Substitutions in a minibinder against a pyridoxamine 5'-phosphate oxidase N-terminal domain-containing protein

The surface covered by the binder spanned helix, strand and loop segments of an Actinomycetes pyridoxamine 5'-phosphate oxidase N-terminal domain-containing protein, and mixed basic, small and aromatic side chains. The 76-residue starting minibinder met it through its N-terminal loop, its first helix, and a later loop leading into its second helix. All structures and binding outcomes described here were computed, and none was measured.

Target sequence: MRETPEEIAGLQALLDASLAGSTAHLRSVYSDRTITAAQLASVLTGMCTLALSTVTAKGEPRISAVDGHFLHAEWYFGTARTAAKARHLAARPAASVAHLRGDDLGVFVHGTAAVVEPGSEGWPELLAYLRDFYGHDAFDWENEVVYYRLLPHWMTVYAPDLTKLI

Starting binder sequence: MPYRYGKVLGPQRSYPKGDKTVFVVDAEKDGIPYQVTVEVDTTDPEEIADDIDFKLEQIGIENVDALAIVKAIMAQ

Structure prediction before any mutation:
């Protein structure tokens, strides 16, 4: 997936703002152990498994795995419409995700899960991507699956050695 | 994909037990029947659905509409 220059610039601004607003300790951890937004977009190709954080009615955390797709410099993920995580996100859309590759890459995002509804402006392109990736008839994409766009307000990347990711 | 494992069977039900309510869900996975129960002291349908989802997950059944089940039982 190729992002536009504007999408890369927006992602870079988010990464920069997230570190600038962080504690001195967090900045020191990431000072020479991160990568640019352009480098990150080139690394997050294909399906990237996400650990997704959701919150139950009682306020308890849950972690579950979802297939993540990094498209247009944002995470997209889906699940069955009847899944517990879908119910959690409908009631409490604040969510976090992490994508981890051993000690070589950690991508951490806090944000809000927004449904990409069938019939919305973004749906035709997302549907075409999903059908190409999984197969046209893998799921009933409009009736049995719900897809989310994670709208980030904070994002960090730990990548101490880019050469291990290429 | 985890959301296609197992399904909910037949009528679902609840009954009182002391100061709690017991919800009973009959389910099937790979042709094998299971029954899960939760004992609750809440009337919040979403809290009850979260407990049912946890029990179903322990036997590998995900993506059933537990909230719909709870609401249907409570409407009886």
């Amino acid at each position: 997936m190729r992002e536009t220059p504007e999408e890369i610039a927006g992602l870079q601004a988010l990464l920069d703002a997230s570190l600038a607003g962080s504690t001195a300790h967090l900045r020191s951890v990431y000072s020479d152990r991160t990568i640019t937004a352009a480098q990150l977009a080139s690394v997050l190709t294909g399906m990237c498994t996400l650990a997704l954080s959701t919150v139950t009615a009682k306020g308890e955390p849950r972690i579950s795995a979802v297939d993540g797709h990094f498209l247009h410099a944002e995470w997209y993920f889906g699940t069955a419409r009847t899944a517990a995580k879908a119910r959690h996100l409908a009631a409490r859309p604040a969510a976090s995700v992490a994508h981890l590759r051993g000690d070589d890459l950690g991508v951490f995002v806090h944000g809000t899960a927004a449904v990409v509804e069938p019939g919305s402006e973004g749906w035709p392109e997302l549907l075409a991507y999903l059908r190409d990736f999984y197969g046209h008839d893998a799921f009933d994409w409009e009736n049995e699956v719900v897809y989310y766009r994670l709208l980030p307000h904070w994002m960090t990347v730990y990548a101490p050695d880019l050469t291990k990711l290429i | 994909m985890p959301y296609r494992y197992g399904k909910v069977l037949g009528p679902q039900r609840s009954y009182p037990k002391g100061d709690k309510t017991v919800f009973v869900v009959d389910a099937e996975k790979d042709g094998i029947p299971y029954q899960v129960t939760v004992e609750v002291d809440t009337t919040d349908p979403e809290e009850i659905a979260d407990d049912i989802d946890f029990k179903l997950e322990q036997i590998g059944i995900e993506n059933v509409d537990a909230l719909a089940i709870v609401k249907a039982i409570m409407a009886q």

Each mutant was built on the best design up to that point, called the current lead, which at first was the starting binder.

L67A gave no predicted change in binding. In the binder's second helix, L67 had rested against target R87, which alanine only grazed. The leucine contact therefore seemed to contribute little, and the starting design remained the current lead.

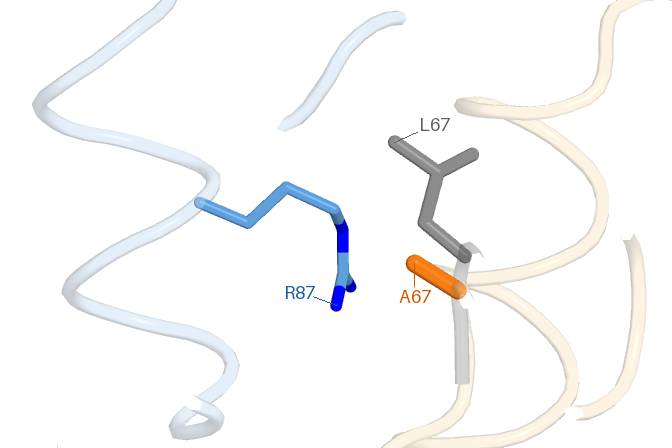
L67A beside target R87, with the old side chain in gray, the new one in orange and the target in blue. The close-ups each come from a single predicted structure, whose polar contacts are dashed; the discussion ignores those that don't recur across predictions.

The binder with A49Q was predicted to bind far less avidly than the current lead. A49, in the first helix, had lain just within reach of target R87, and the mutant could not be placed reliably on the target. There may have been too little room for glutamine, and alanine was retained.

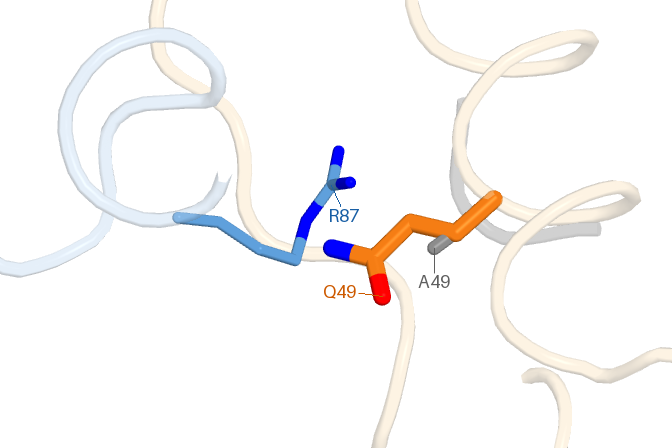
A49Q with target R87.

The D51E/D53E mutant formed a complex predicted to be less tight, and was set aside. In the first helix, D51 had brushed target K58, while D53 had lain against target A84 and formed a salt bridge with R87. No dependable binding mode emerged for the mutant. Both substitutions preserved charge, suggesting that added length was unwelcome at one or both positions.

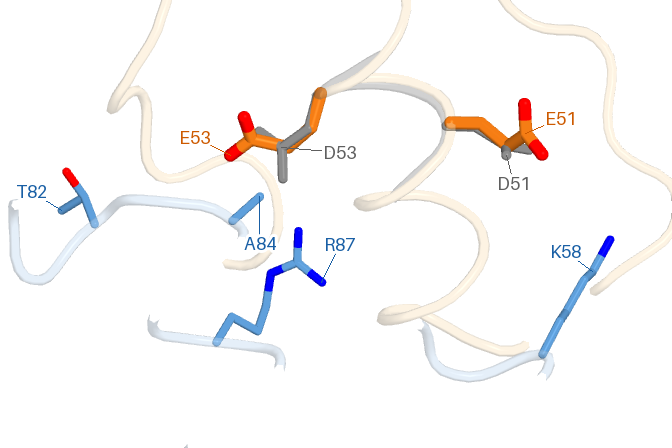
D51E and D53E with target K58, T82, A84 and R87.

Introduced into the current lead, R4M and D50S greatly loosened predicted binding and were not kept. R4, in the N-terminal loop, had only skimmed target F139. D50, in the first helix, had been closely engaged with the target: it touched T56, hydrogen-bonded to the A57 backbone and to H88, and paired with the charge of R87. The mutant's placement was uncertain. Exchanging that carboxylate for a short, neutral serine was the likelier cause, although the substitutions were not tested separately.

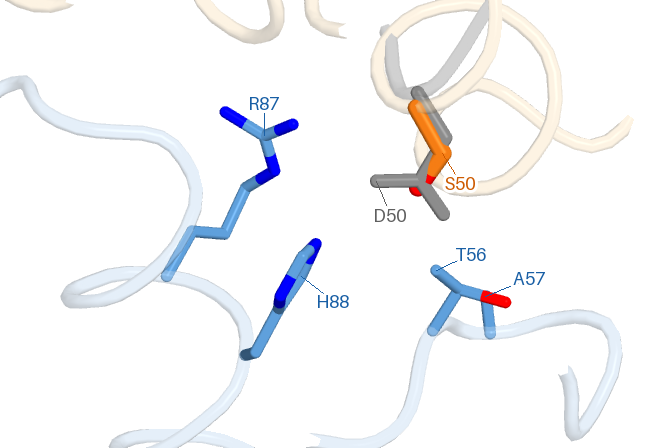
D50S with target T56, A57, R87 and H88.

K29R with F54D gave a better binder in the prediction. Position 29, in the second strand, had no consistent target contact with either side chain. F54, in the first helix, had none either, but D54 formed a salt bridge with target R62. This new charge pair plausibly explained the gain, though an effect of K29R could not be excluded. Both substitutions passed into the current lead.

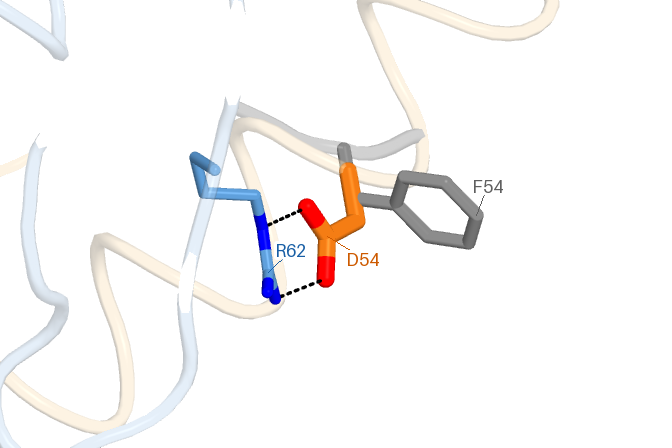
F54D with target R62.

The binder carrying Y3L and D50E was expected to bind less avidly, and was dropped. In the N-terminal loop, Y3 had contacted target F139, whereas L3 lay against target T79 and A80. E50 still reached target T56 and the A57 backbone, but lost the bonds to R87 and H88. Elsewhere, binder D51 gained a salt bridge with target K58, and binder N63 left target A80. The longer acid may have fitted the polar site less well.

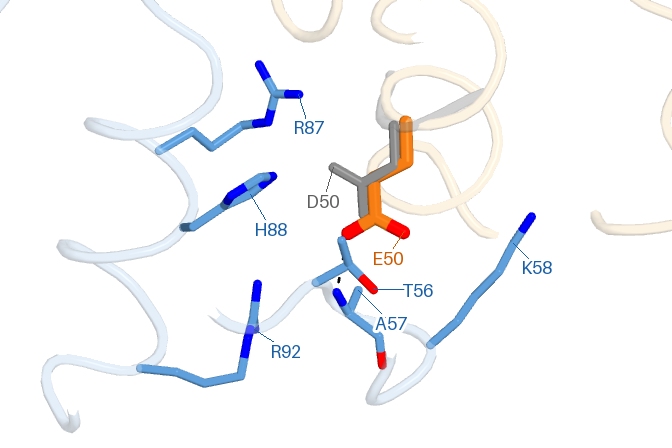
D50E with target residues including T56, A57, R87 and H88.

The complex with the D50E/L67E mutant was modelled as far less tight, so the current lead stood. This time E50 formed salt bridges with target R62 and R87 and a hydrogen bond to H88, but missed the A57 backbone. E67 lay against target R87 as leucine had. Binder E46 also met R87, while binder M1 lost target V145. Neither E50 mutant reproduced the full set of bonds made by aspartate, suggesting that geometry mattered more than an extra salt bridge, although each carried a second substitution.

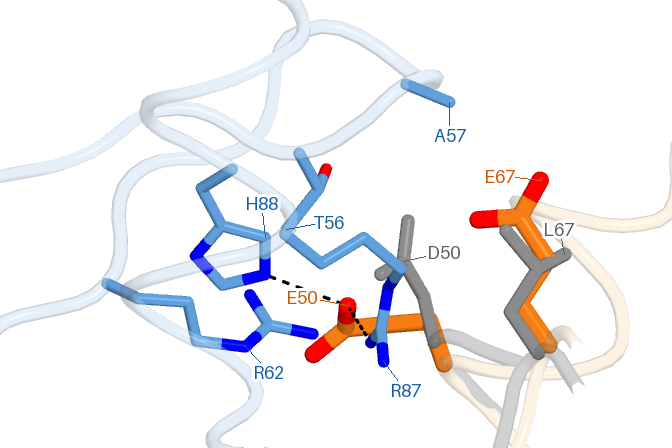
D50E and L67E with target T56, A57, R62, R87 and H88.

Built into the current lead, E47T and L67Q loosened predicted binding and were discarded. Position 47, in the first helix, still contacted target K58, and position 67 still contacted target R87, though binder M1 again parted from target V145. Removing a negative charge beside the lysine may have cost some attraction, but the largely unchanged contacts did not settle the cause.

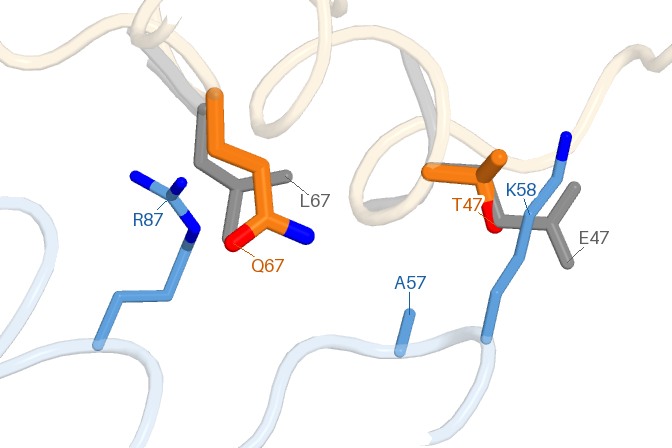
E47T and L67Q with target A57, K58 and R87.

E46Q with D54N gave a much worse predicted binder, which was not pursued. In the first helix, E46 had touched target A57 and formed a salt bridge with R92, while D54 had paired with target R62. The mutant found no well-defined position on the target. Amides resemble these acids in size but lack their charge, so the result pointed to a need for negative charge at one or both sites.

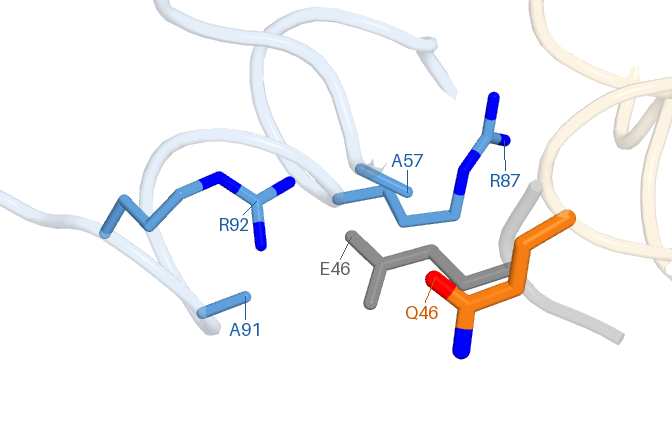
E46Q with target A57, R87, A91 and R92.

The binder with P2D was predicted to bind about as avidly as the current lead. P2, in the N-terminal loop, had made marginal contact with target D67. The new aspartate made no lasting contact, and binder M1 lost target V145. Neither proline nor aspartate appeared to offer much here, and the current lead was unchanged.

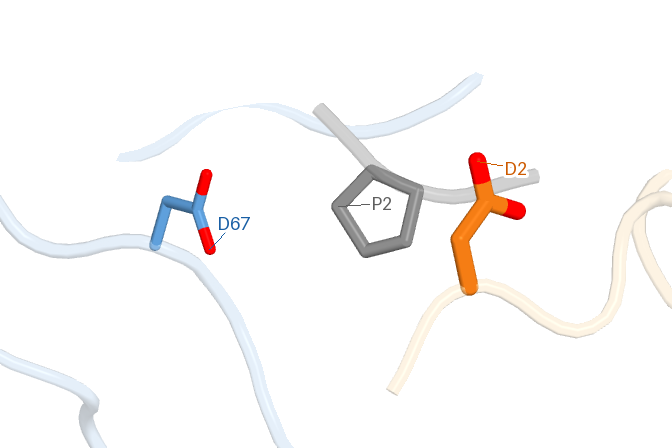
P2D with target D67.

The P2L/D53S mutant formed a complex computed to be tighter, and became the current lead. L2 settled against target G78, F139, W141 and Y147, a largely aromatic patch suited to a nonpolar side chain. S53 replaced the salt bridge to target R87 with a hydrogen bond and gave up target A84. Binder Y3 gained target T79, the binder's A49 backbone hydrogen-bonded to target R87, and binder E62 paired with target K85. Meanwhile, binder M1 lost target F139 and V145, and binder E46 lost target A57. Burial of the leucine and the rearranged polar contacts could both have contributed.

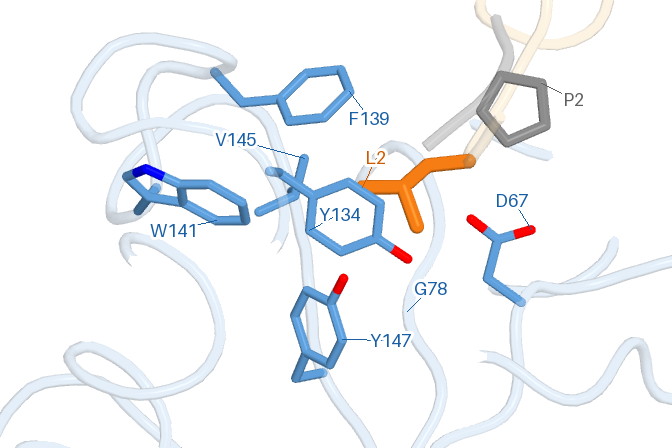
P2L with target residues including G78, F139, W141 and Y147.

Placed in the current lead, D50N and D65I sharply weakened predicted binding and were rejected. D50 had held its network with target T56, A57, R87 and H88, and D65, in the loop before the second helix, had rested on target T82. The mutant yielded no trustworthy arrangement. Asparagine could not have preserved the salt bridge to R87, a reasonable explanation, though D65I may have added to the loss.

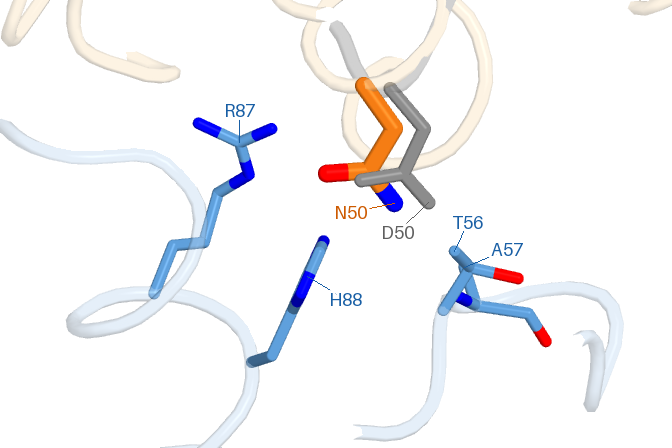
D50N, laid onto the earlier design's pose, with target T56, A57, R87 and H88.

E47K with D54N made a far worse binder by prediction, and neither was retained. K47 lay against target A57 and K58, putting a positive charge where glutamate had met the lysine. N54 lost the salt bridge to target R62 and scarcely reached it. A new bridge from binder D51 to target K58 evidently did not compensate. Both substitutions probably made the helix a poorer match for this basic surface.

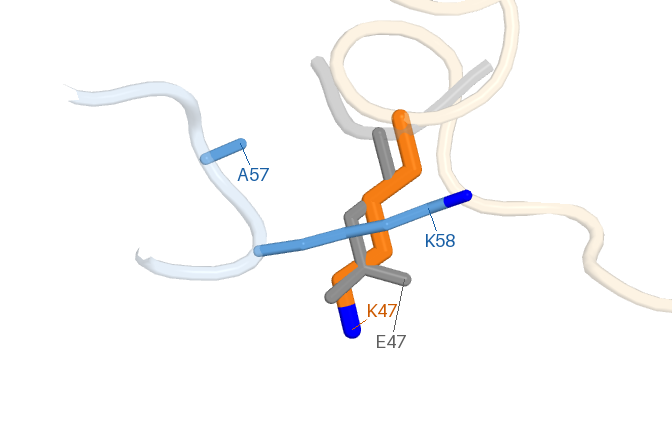
E47K with target A57 and K58.

The binder with L2Q and E62Y was expected to bind about as avidly as the current lead, which stayed in place. Q2 left the aromatic patch and only brushed target A65, while Y62, in the loop after the first helix, lost the bridge to target K85. The binder shifted, bringing its E46, A49 and N63 against target A57, R87 and A80, respectively. These contacts may have offset the losses, so neither L2 nor E62 appeared indispensable.

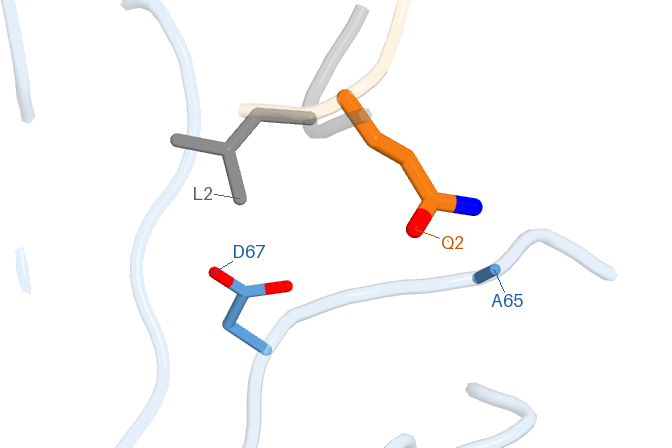
L2Q with target A65 and D67, the old binder laid onto the new pose.

The complex with the E47D/E62A mutant was predicted to be far less tight, and the mutant was dropped. D47 still touched target K58, but A62 lost the bridge to target K85 and merely skimmed A83 and A84. Binder L2 traded target F139 and Y147 for A65, the binder's A49 backbone lost its bond to target R87, and binder E46 regained target A57. Because the K85 bridge had been lost without penalty in the preceding mutant, the shorter acid or the wider disturbance may have mattered more.

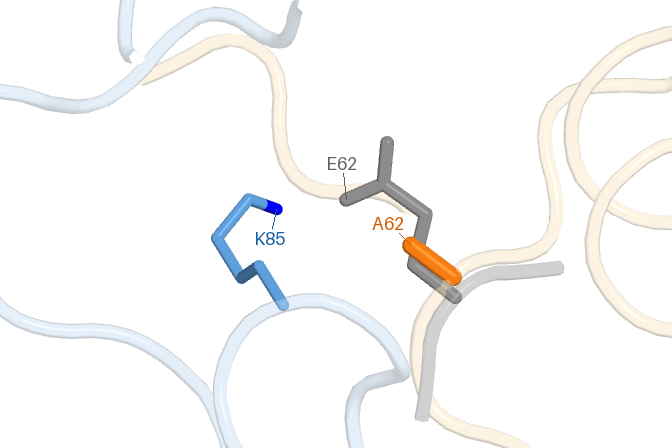
E62A with target K85.

Added to the current lead, V64Q and L67D loosened modelled binding and were not carried forward. Loop position 64 stayed at the fringe of target T82. Binder D67 kept little of the leucine's contact with target R87, and binder E46 gained target A57. Alanine had given up the same R87 contact without cost, so the contacts offered no clear explanation.

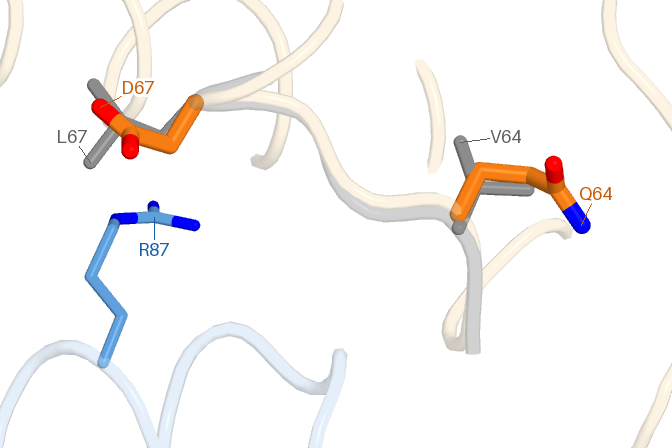
V64Q and L67D with target R87.

V64I gave a far better predicted binder and was adopted into the current lead. Like valine, isoleucine only grazed target T82, so direct contacts did not explain the gain. The extra methylene may have improved packing within the binder and steadied the loop, which would also fit the poorer result with polar glutamine, but this remained conjecture.

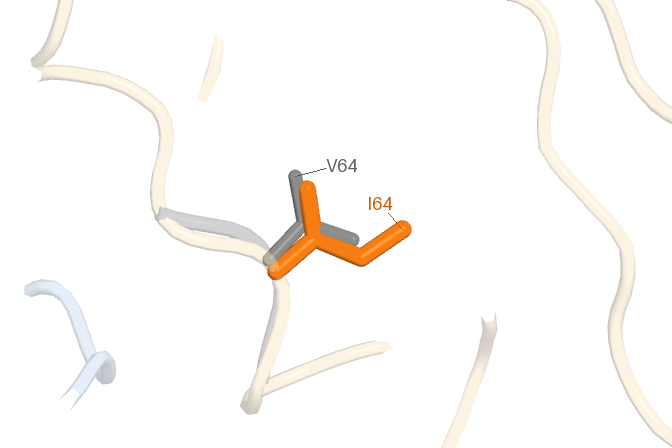
V64I, with no target residue near enough to be drawn.

The binder with L2K was predicted to bind less avidly, and leucine was kept. L2 had nestled against target G78, F139, W141, V145 and Y147, whereas lysine found no stable partner. The backbone of binder M1 gained a hydrogen bond to target D67. A charged side chain probably suited the nonpolar patch poorly, and the loss seemed less well compensated than in the shifted L2Q/E62Y mutant.

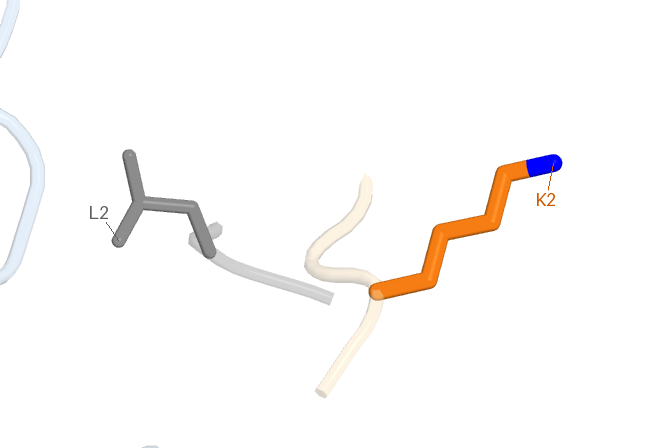
L2K, with the old binder laid onto the new pose and no target residue near enough to be drawn.

The best design overall was the V64I mutant, which also carried P2L, K29R, D53S and F54D. Its interface was modelled with confidence, and it was predicted to bind far better than the starting design.

Final binder sequence: MLYRYGKVLGPQRSYPKGDKTVFVVDAERDGIPYQVTVEVDTTDPEEIADDISDKLEQIGIENIDALAIVKAIMAQ

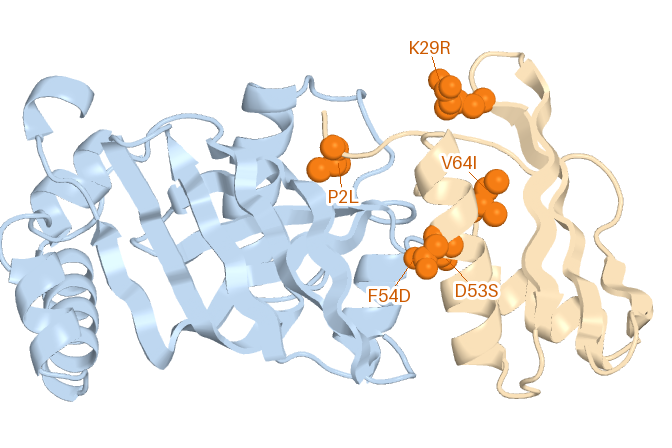
The final complex, with the target in pale blue, the binder in pale orange and side chains that differ from the start as orange spheres.

Taken together, the predictions favored an acidic first helix facing the target's basic residues. At its centre, binder D50 engaged target T56, A57, R87 and H88, and every mutant with serine, asparagine or glutamate there fared worse, though always alongside another substitution. The favored neighbours were D54 opposite target R62, E47 beside target K58, a retained E46, and the small A49 and S53 at target R87. Outside the helix, the predictions favored leucine at binder position 2 against the aromatic patch and isoleucine at position 64, the only substitution shown to help on its own. Binder E62, N63 and D65 met target K85 and T82, although L2 and E62 could be replaced together when the binder shifted, and L67 tolerated alanine. The predictions disfavored glutamine at position 49, lysine at position 2, and combinations that neutralized, reversed or resized the acids at positions 46, 47, 50 and 54 or put polar side chains at positions 64 and 67.